# A nanobody against an Ezakiella MarR family regulator

The target is a MarR family winged helix-turn-helix transcriptional regulator from Ezakiella, possibly one domain of it.

Target sequence: MNEEITKTVVSMHHMIAHIDSKIEVIAKRFGVTLSQYFVLEALHNNGELAVNELQEEILDSNAAISLVIKNLEKHKLISRRLDDEDRRKNLLSLTDFGRDVIERAYPKVLEMYEEELQVYSPEEIQTLKKLIAKYERA

Starting nanobody, numbered sequentially along the chain: QVQLQESGGGLVEAGGSLRLSCLGSGLYSSVGLVGWFRQAPGKEREFVASITIEDGYTNYADSVKGRFTISRDNAKNTVYLQMSSLKPEDTAVYYCAGLLPTDSAVWGQGTQVTVSS

Predicted starting complex, target first:
Amino acid sequence: MNEEITKTVVSMHHMIAHIDSKIEVIAKRFGVTLSQYFVLEALHNNGELAVNELQEEILDSNAAISLVIKNLEKHKLISRRLDDEDRRKNLLSLTDFGRDVIERAYPKVLEMYEEELQVYSPEEIQTLKKLIAKYERA
Amino acid sequence: QVQLQESGGGLVEAGGSLRLSCLGSGLYSSVGLVGWFRQAPGKEREFVASITIEDGYTNYADSVKGRFTISRDNAKNTVYLQMSSLKPEDTAVYYCAGLLPTDSAVWGQGTQVTVSS
């Protein structure tokens, strides 16, 4: 087994877990869980999404997405409507309350990303971006 | 658990002022954000204003900017909505809601505001 590949994958896991823990601290200030934050973030960045599209966009693979959506709807952070062109397709969007939460939290998360990654030069960030994109296109 | 109770509603003439209060009890210290919403007869509940409890950042619906001011007094577990230059269109039941990190929001029972012309 290639020890360098294994160490690299483990390090990526540690880096992501560390970043997620910091997102969770920020989300808590605004009264939402990490999983709720990721749903609100996905809707903020992508606009209205079908449930299956939301599942593909969220960053937390361990989320029980249907329960997270149900709780967000119950508390008026998101809303649901039928798609005009495909009435079997439910579309989710932010409410004004949900938008207020994510618009306050998101800039702080972006600031945290900049702080966490400032160990890299701009050139190193571009290299990392290219390497990640190569994997995503495979 | 957290409970919220609105007060301060009533009848007021157009152009007048009214202050609503949202009193929190229980584990109120866990509330991160409080919002005011309103619902007129036959309409959906709409956002009015919000404030973050820790740092006091405010947001307002366009229809109330410049007329309504949201504030908080953390020593009293209370959020206020100061309403001025009231219009008949502001007539509604006003609700406060608190957002908790436990996958839930807490809503008050509502207080009626009626603005006569």

Every structure and outcome here is a prediction, and no binding has been measured.

## The CDR2 and CDR3 loops

The first mutant changes Y to S at position 57 in CDR2 and L to S at position 100 in CDR3. The calculation favors it, and it becomes the running best. The starting design has no reliable pose, whereas now S57 makes a backbone hydrogen bond to target R104, and S100 pairs backbone to backbone with target G31. Smaller side chains may let the main chain approach, though neither mutation can be credited alone.

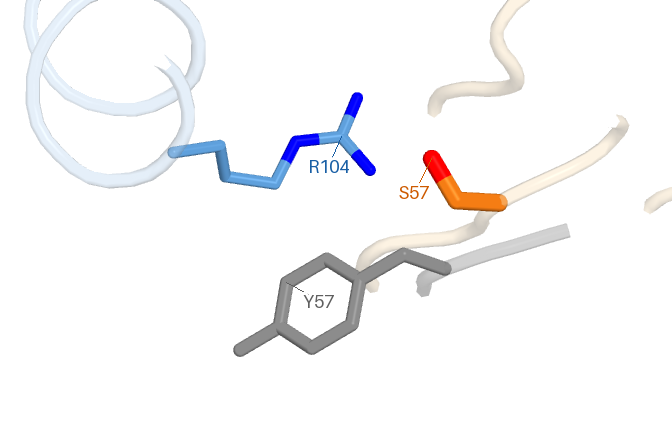
Y to S at position 57 beside target R104, with the old side chain gray, the new one orange and target residues blue. Each close-up shows one of several predicted models, with close polar atoms joined by dashes; a bond that most other predictions lack is treated as absent in the text.

Next come T to Q at position 58 and L to M at position 99, a pair that is disfavored. Either residue at 58 only grazes target R104. Binder L99 lies against target G31, L77 and F97; methionine keeps the last two but trades G31 for H75. Branched leucine may fit this largely nonpolar patch better, although the two effects cannot be separated.

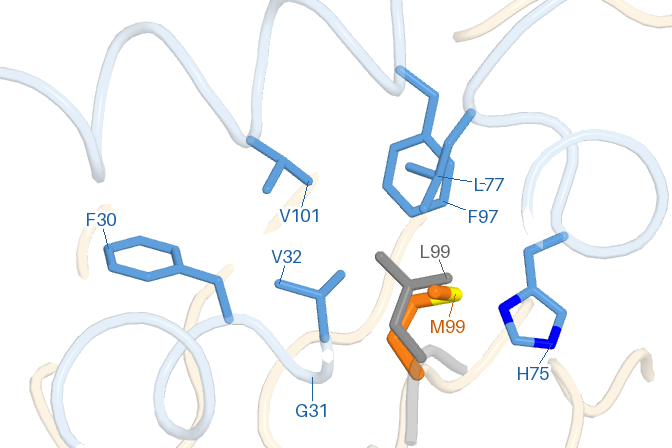
L to M at position 99, with target G31, H75, L77 and F97.

## CDR1 and position 99 of CDR3

In CDR1, G to N at position 32 together with L to Q at position 33 is strongly disfavored. No dependable pose remains. Binder G32 only brushed the target from K28 to G31, but L33 rested on target F30 and F97, and a polar amide is plausibly a poor partner for those rings.

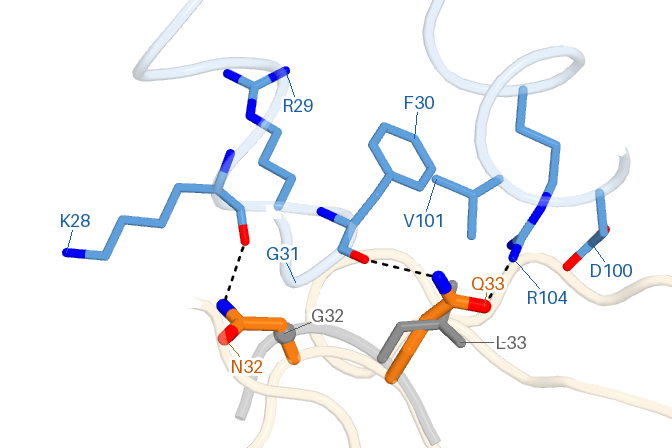
G to N at position 32 and L to Q at position 33, near target K28 to G31, D100 and R104.

Combining G to E at position 32 with A to N at position 105 in CDR3 is also heavily disfavored, leaving the placement uncertain. Glutamate might seem suited to target K28 and R29, but it needs far more room than glycine, and asparagine replaces a methyl group that lay against target H75. Either could be responsible.

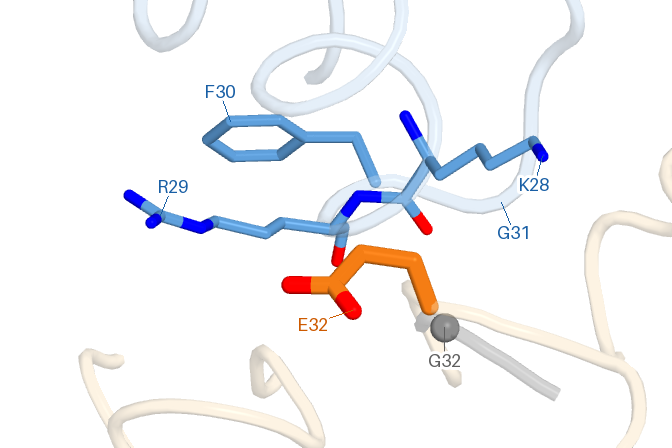
G to E at position 32, laid onto the earlier design's pose beside target K28 to G31.

With L to A at position 99 alone, the calculation disfavors the mutant. Alanine still touches target G31 and F97 but no longer reaches L77, and binder L33 loses target F30. Binder F47 and P101 pick up target D96 and V32 respectively, apparently too little to make up for an underfilled patch.

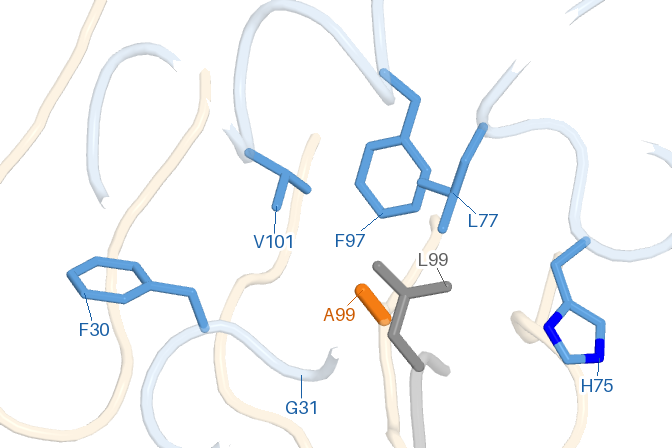
L to A at position 99, with target F30, G31, L77 and F97.

Going larger, L to W at position 99 is strongly disfavored. The nanobody has no settled pose, suggesting that an indole is too bulky for the space leucine fills between target G31, L77 and F97.

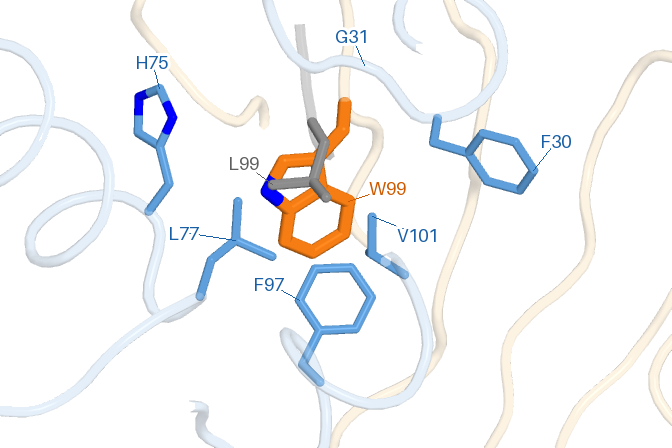
L to W at position 99, with target G31, H75, L77 and F97.

The calculation sharply disfavors S to N at position 50 in CDR2 paired with L to E at position 99. Again no pose is reliable. Asparagine may upset the hydrogen bonds from binder S50 to target D100 and R104, while glutamate brings a charge to leucine's nonpolar site.

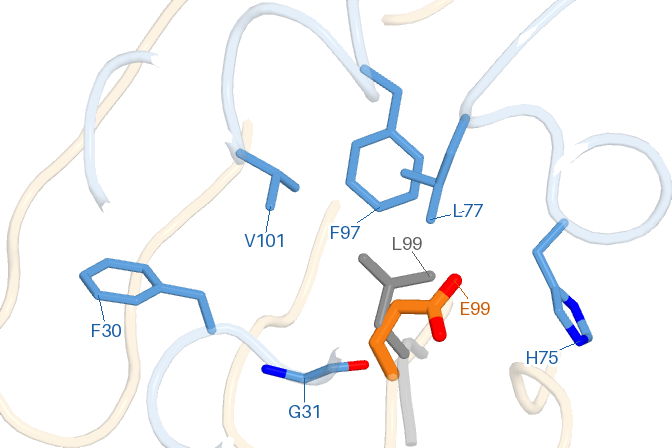
L to E at position 99, with target G31, H75, L77 and F97.

Changing L to Y at position 33 is favored, and this mutant becomes the running best. Tyrosine keeps leucine's contacts with target F30 and F97, extends to V101 and D100, and hydrogen-bonds to D100. Its ring seems to suit the hydrophobic surface, and its hydroxyl the acidic edge. Binder A97 and W107 also settle against target F97, and binder P101 against target V32, while binder N59 loses its packing on target D100.

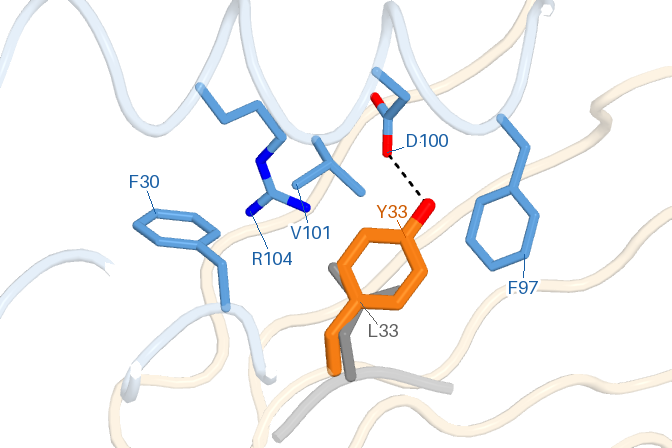
L to Y at position 33, with target F30, F97, D100 and V101.

## Around target D100 and G31

A mutant with Y to F at position 33 and S to H at position 104 in CDR3 is strongly disfavored. It cannot be placed reliably. Phenylalanine lacks the hydroxyl that bonded to target D100, but leucine held a pose without one, so crowding where binder S104 met target H75 may also matter.

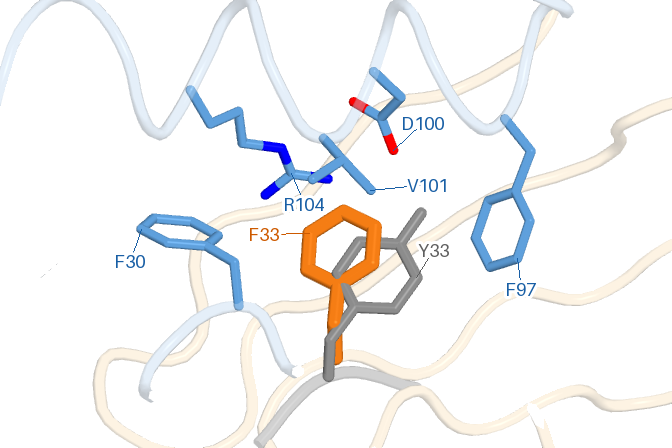
Y to F at position 33, with target F30, F97, D100 and V101.

S to T at position 100 is disfavored by the calculation. The backbone hydrogen bond to target G31 fades to a glancing touch, perhaps because the branched side chain shifts the loop. Binder S104 gains a hydrogen bond to target Q36, but binder N59 and P101 lose their packing against target R104 and V32 respectively.

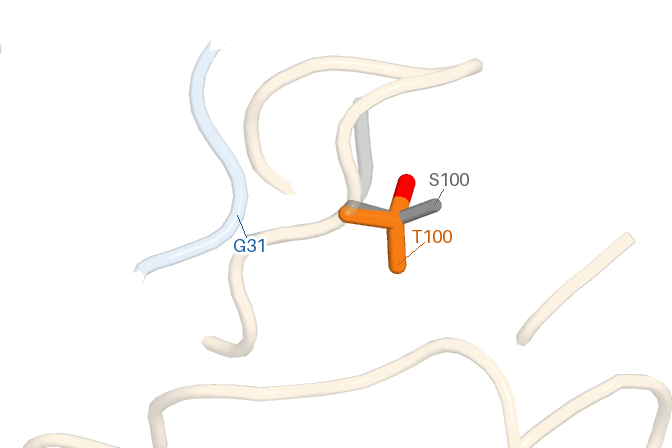
S to T at position 100, beside target G31.

For L to R at position 99, the result is strongly unfavorable, with no trustworthy pose. A long, charged side chain probably cannot settle where leucine meets target L77 and F97. The series suggests that this site selects for both size and hydrophobicity.

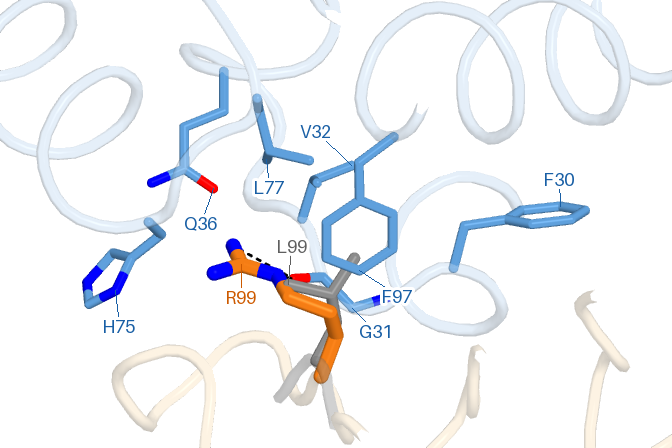
L to R at position 99, with target G31, Q36, L77 and F97.

The calculation weighs heavily against S to Y at position 50. The pose becomes uncertain. Serine hydrogen-bonds to target D100 and R104 from close range, and tyrosine's ring would likely crowd both while carrying the hydroxyl too far out.

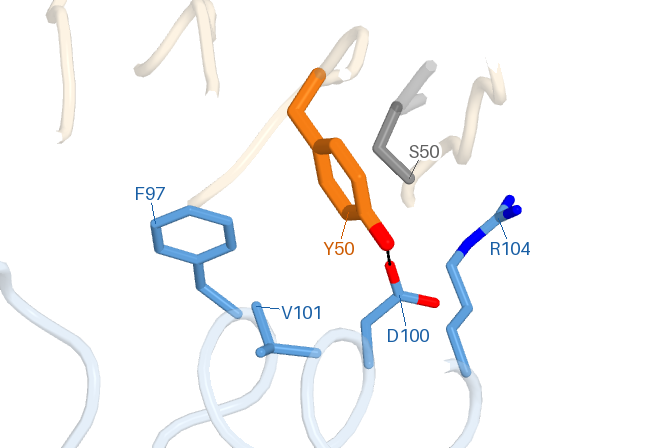
S to Y at position 50, with target F97, D100 and R104.

S to P at position 100 is likewise strongly disfavored, and no clear pose emerges. Proline has no backbone NH and restricts the main chain, either of which could spoil the pairing that serine makes with target G31.

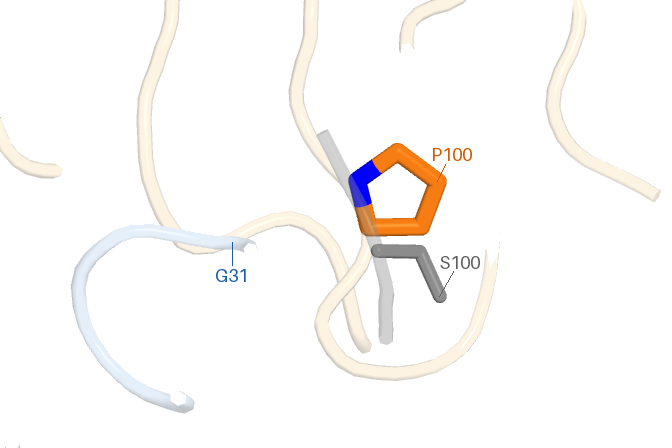
S to P at position 100, beside target G31.

Back in CDR2, N to Y at position 59 is disfavored by a wide margin. Asparagine hydrogen-bonds to target D100 and lies along R104, whereas the mutant has no convincing pose. A compact amide seems to fit beside these charged residues where a ring does not.

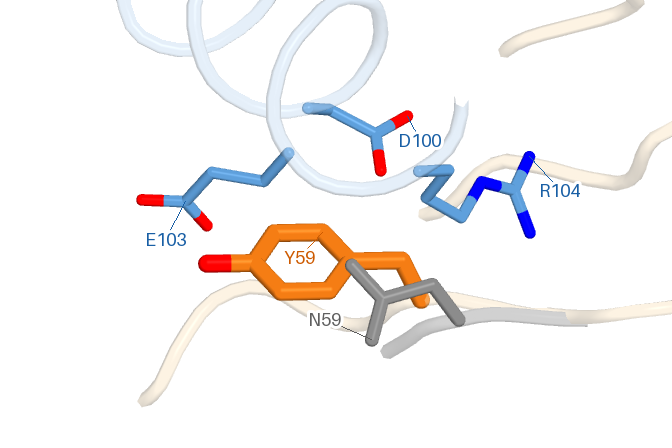
N to Y at position 59, with target D100, E103 and R104.

## The loops around target R29 and R104

Two mutations, G to A at position 32 and S to G at position 104, are together strongly favored and carried forward into the running best. Alanine packs against target R29, where glycine only skimmed the surface. Binder G104 hardly touches target H75, which serine lay against, while binder A105 gains target F97. The methyl may steady CDR1 and the glycine may let CDR3 relax, but their shares are unknown.

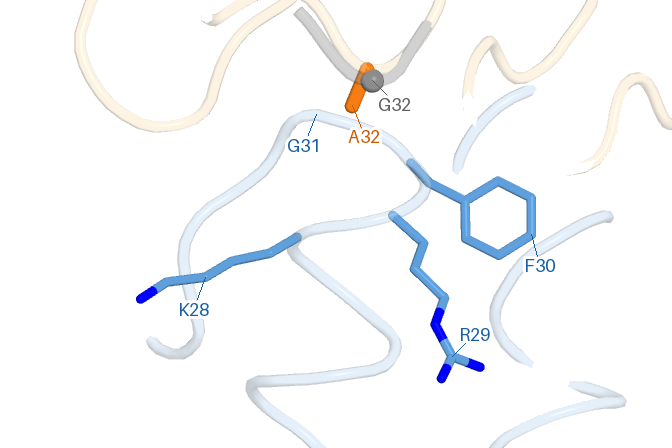
G to A at position 32, with target K28, R29, F30 and G31.

Y to H at position 33 with S to R at position 50 is very much disfavored, and the pose is no longer dependable. Histidine offers less hydrophobic surface to target F30, F97 and V101. Arginine could in principle pair with target D100, but would bring bulk and a like charge beside R104. Both explanations remain open.

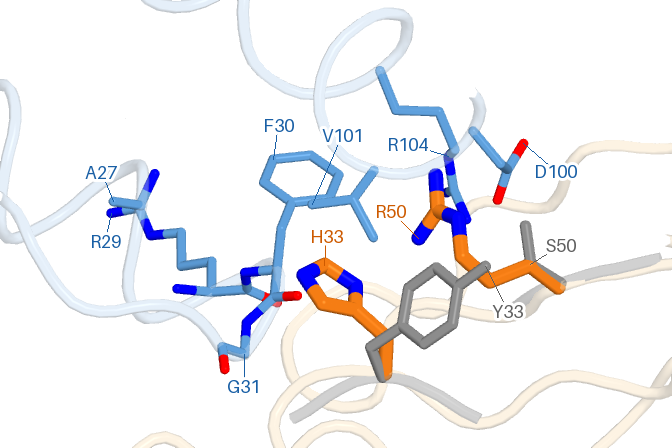
Y to H at position 33 and S to R at position 50, laid onto the earlier design's pose near target F30, D100 and R104.

The calculation also strongly disfavors T to K at position 52 plus S to R at position 57, both in CDR2. Binder T52 rested on target F30 and S57 hydrogen-bonded to target R104; the mutant has no credible pose. Two long, positive side chains may be repelled by this basic part of the target, or may simply not fit.

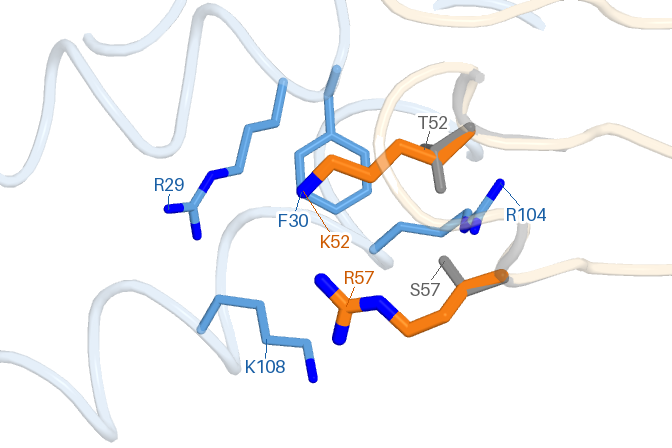
T to K at position 52 and S to R at position 57, laid onto the earlier design's pose near target R29, F30, R104 and K108.

E to K at position 54 in CDR2 with P to R at position 101 in CDR3 is disfavored. Binder E54 grazed target R29, while lysine makes no lasting contact. Arginine keeps proline's packing on target K28 and G31, adding V32, a backbone hydrogen bond to G31 and a salt bridge to E24, but it sits close to the like charge of K28. That repulsion, lost proline rigidity or the charge reversal at 54 may outweigh the gains.

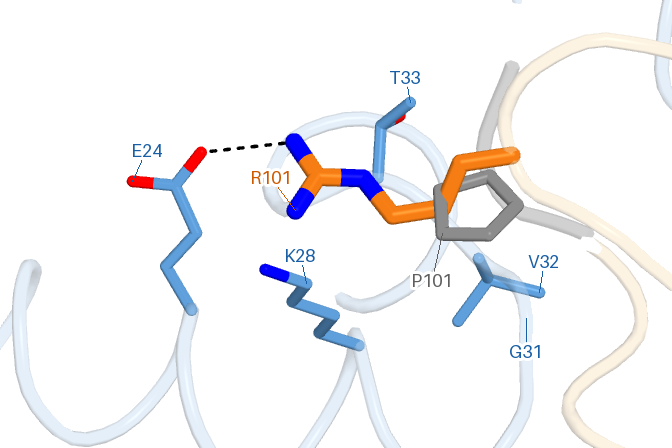
P to R at position 101, with target E24, K28, G31 and V32.

## The whole interface

The best design overall carries A32, Y33, S57, S100 and G104. The calculation strongly favors it over the start, and its predicted interface is confident.

Final sequence: QVQLQESGGGLVEAGGSLRLSCLGSGLYSSVAYVGWFRQAPGKEREFVASITIEDGSTNYADSVKGRFTISRDNAKNTVYLQMSSLKPEDTAVYYCAGLSPTDGAVWGQGTQVTVSS

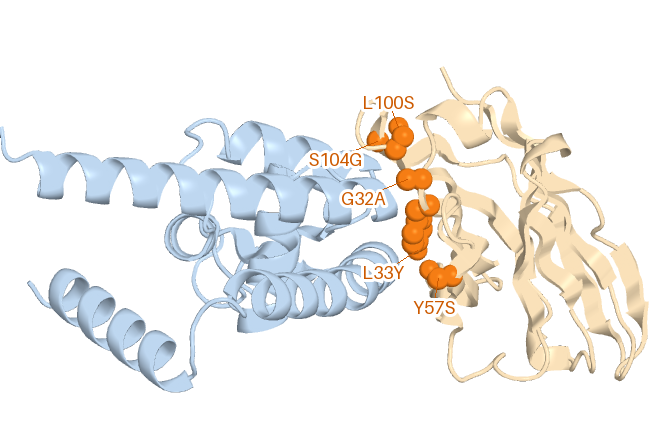
The final complex, with the target pale blue, the binder pale orange and side chains that differ from the start as orange spheres.

The predictions favor hydrophobic cover for target F97, supplied by binder Y33, A97, L99 and A105 and by framework F37 and W107. Position 33 does best with tyrosine, which also reaches target F30 and hydrogen-bonds to D100. Position 99, against target G31 and L77, prefers leucine to the smaller, bulkier and charged residues tried.

Target D100 and R104 appear to want compact hydrogen-bonding partners: binder S50, S57 and N59. At the edges, the calculation favors binder A32 and G104 as a pair, and serine over threonine or proline at position 100, although that serine's backbone bond is not among the final contacts.

The predictions argue against large rings at binder positions 50, 59 and 99, and against charge at 99. Less firmly, since those mutations came in pairs, they discourage larger polar residues at 32 and added positive charge near target K28, R29 and R104.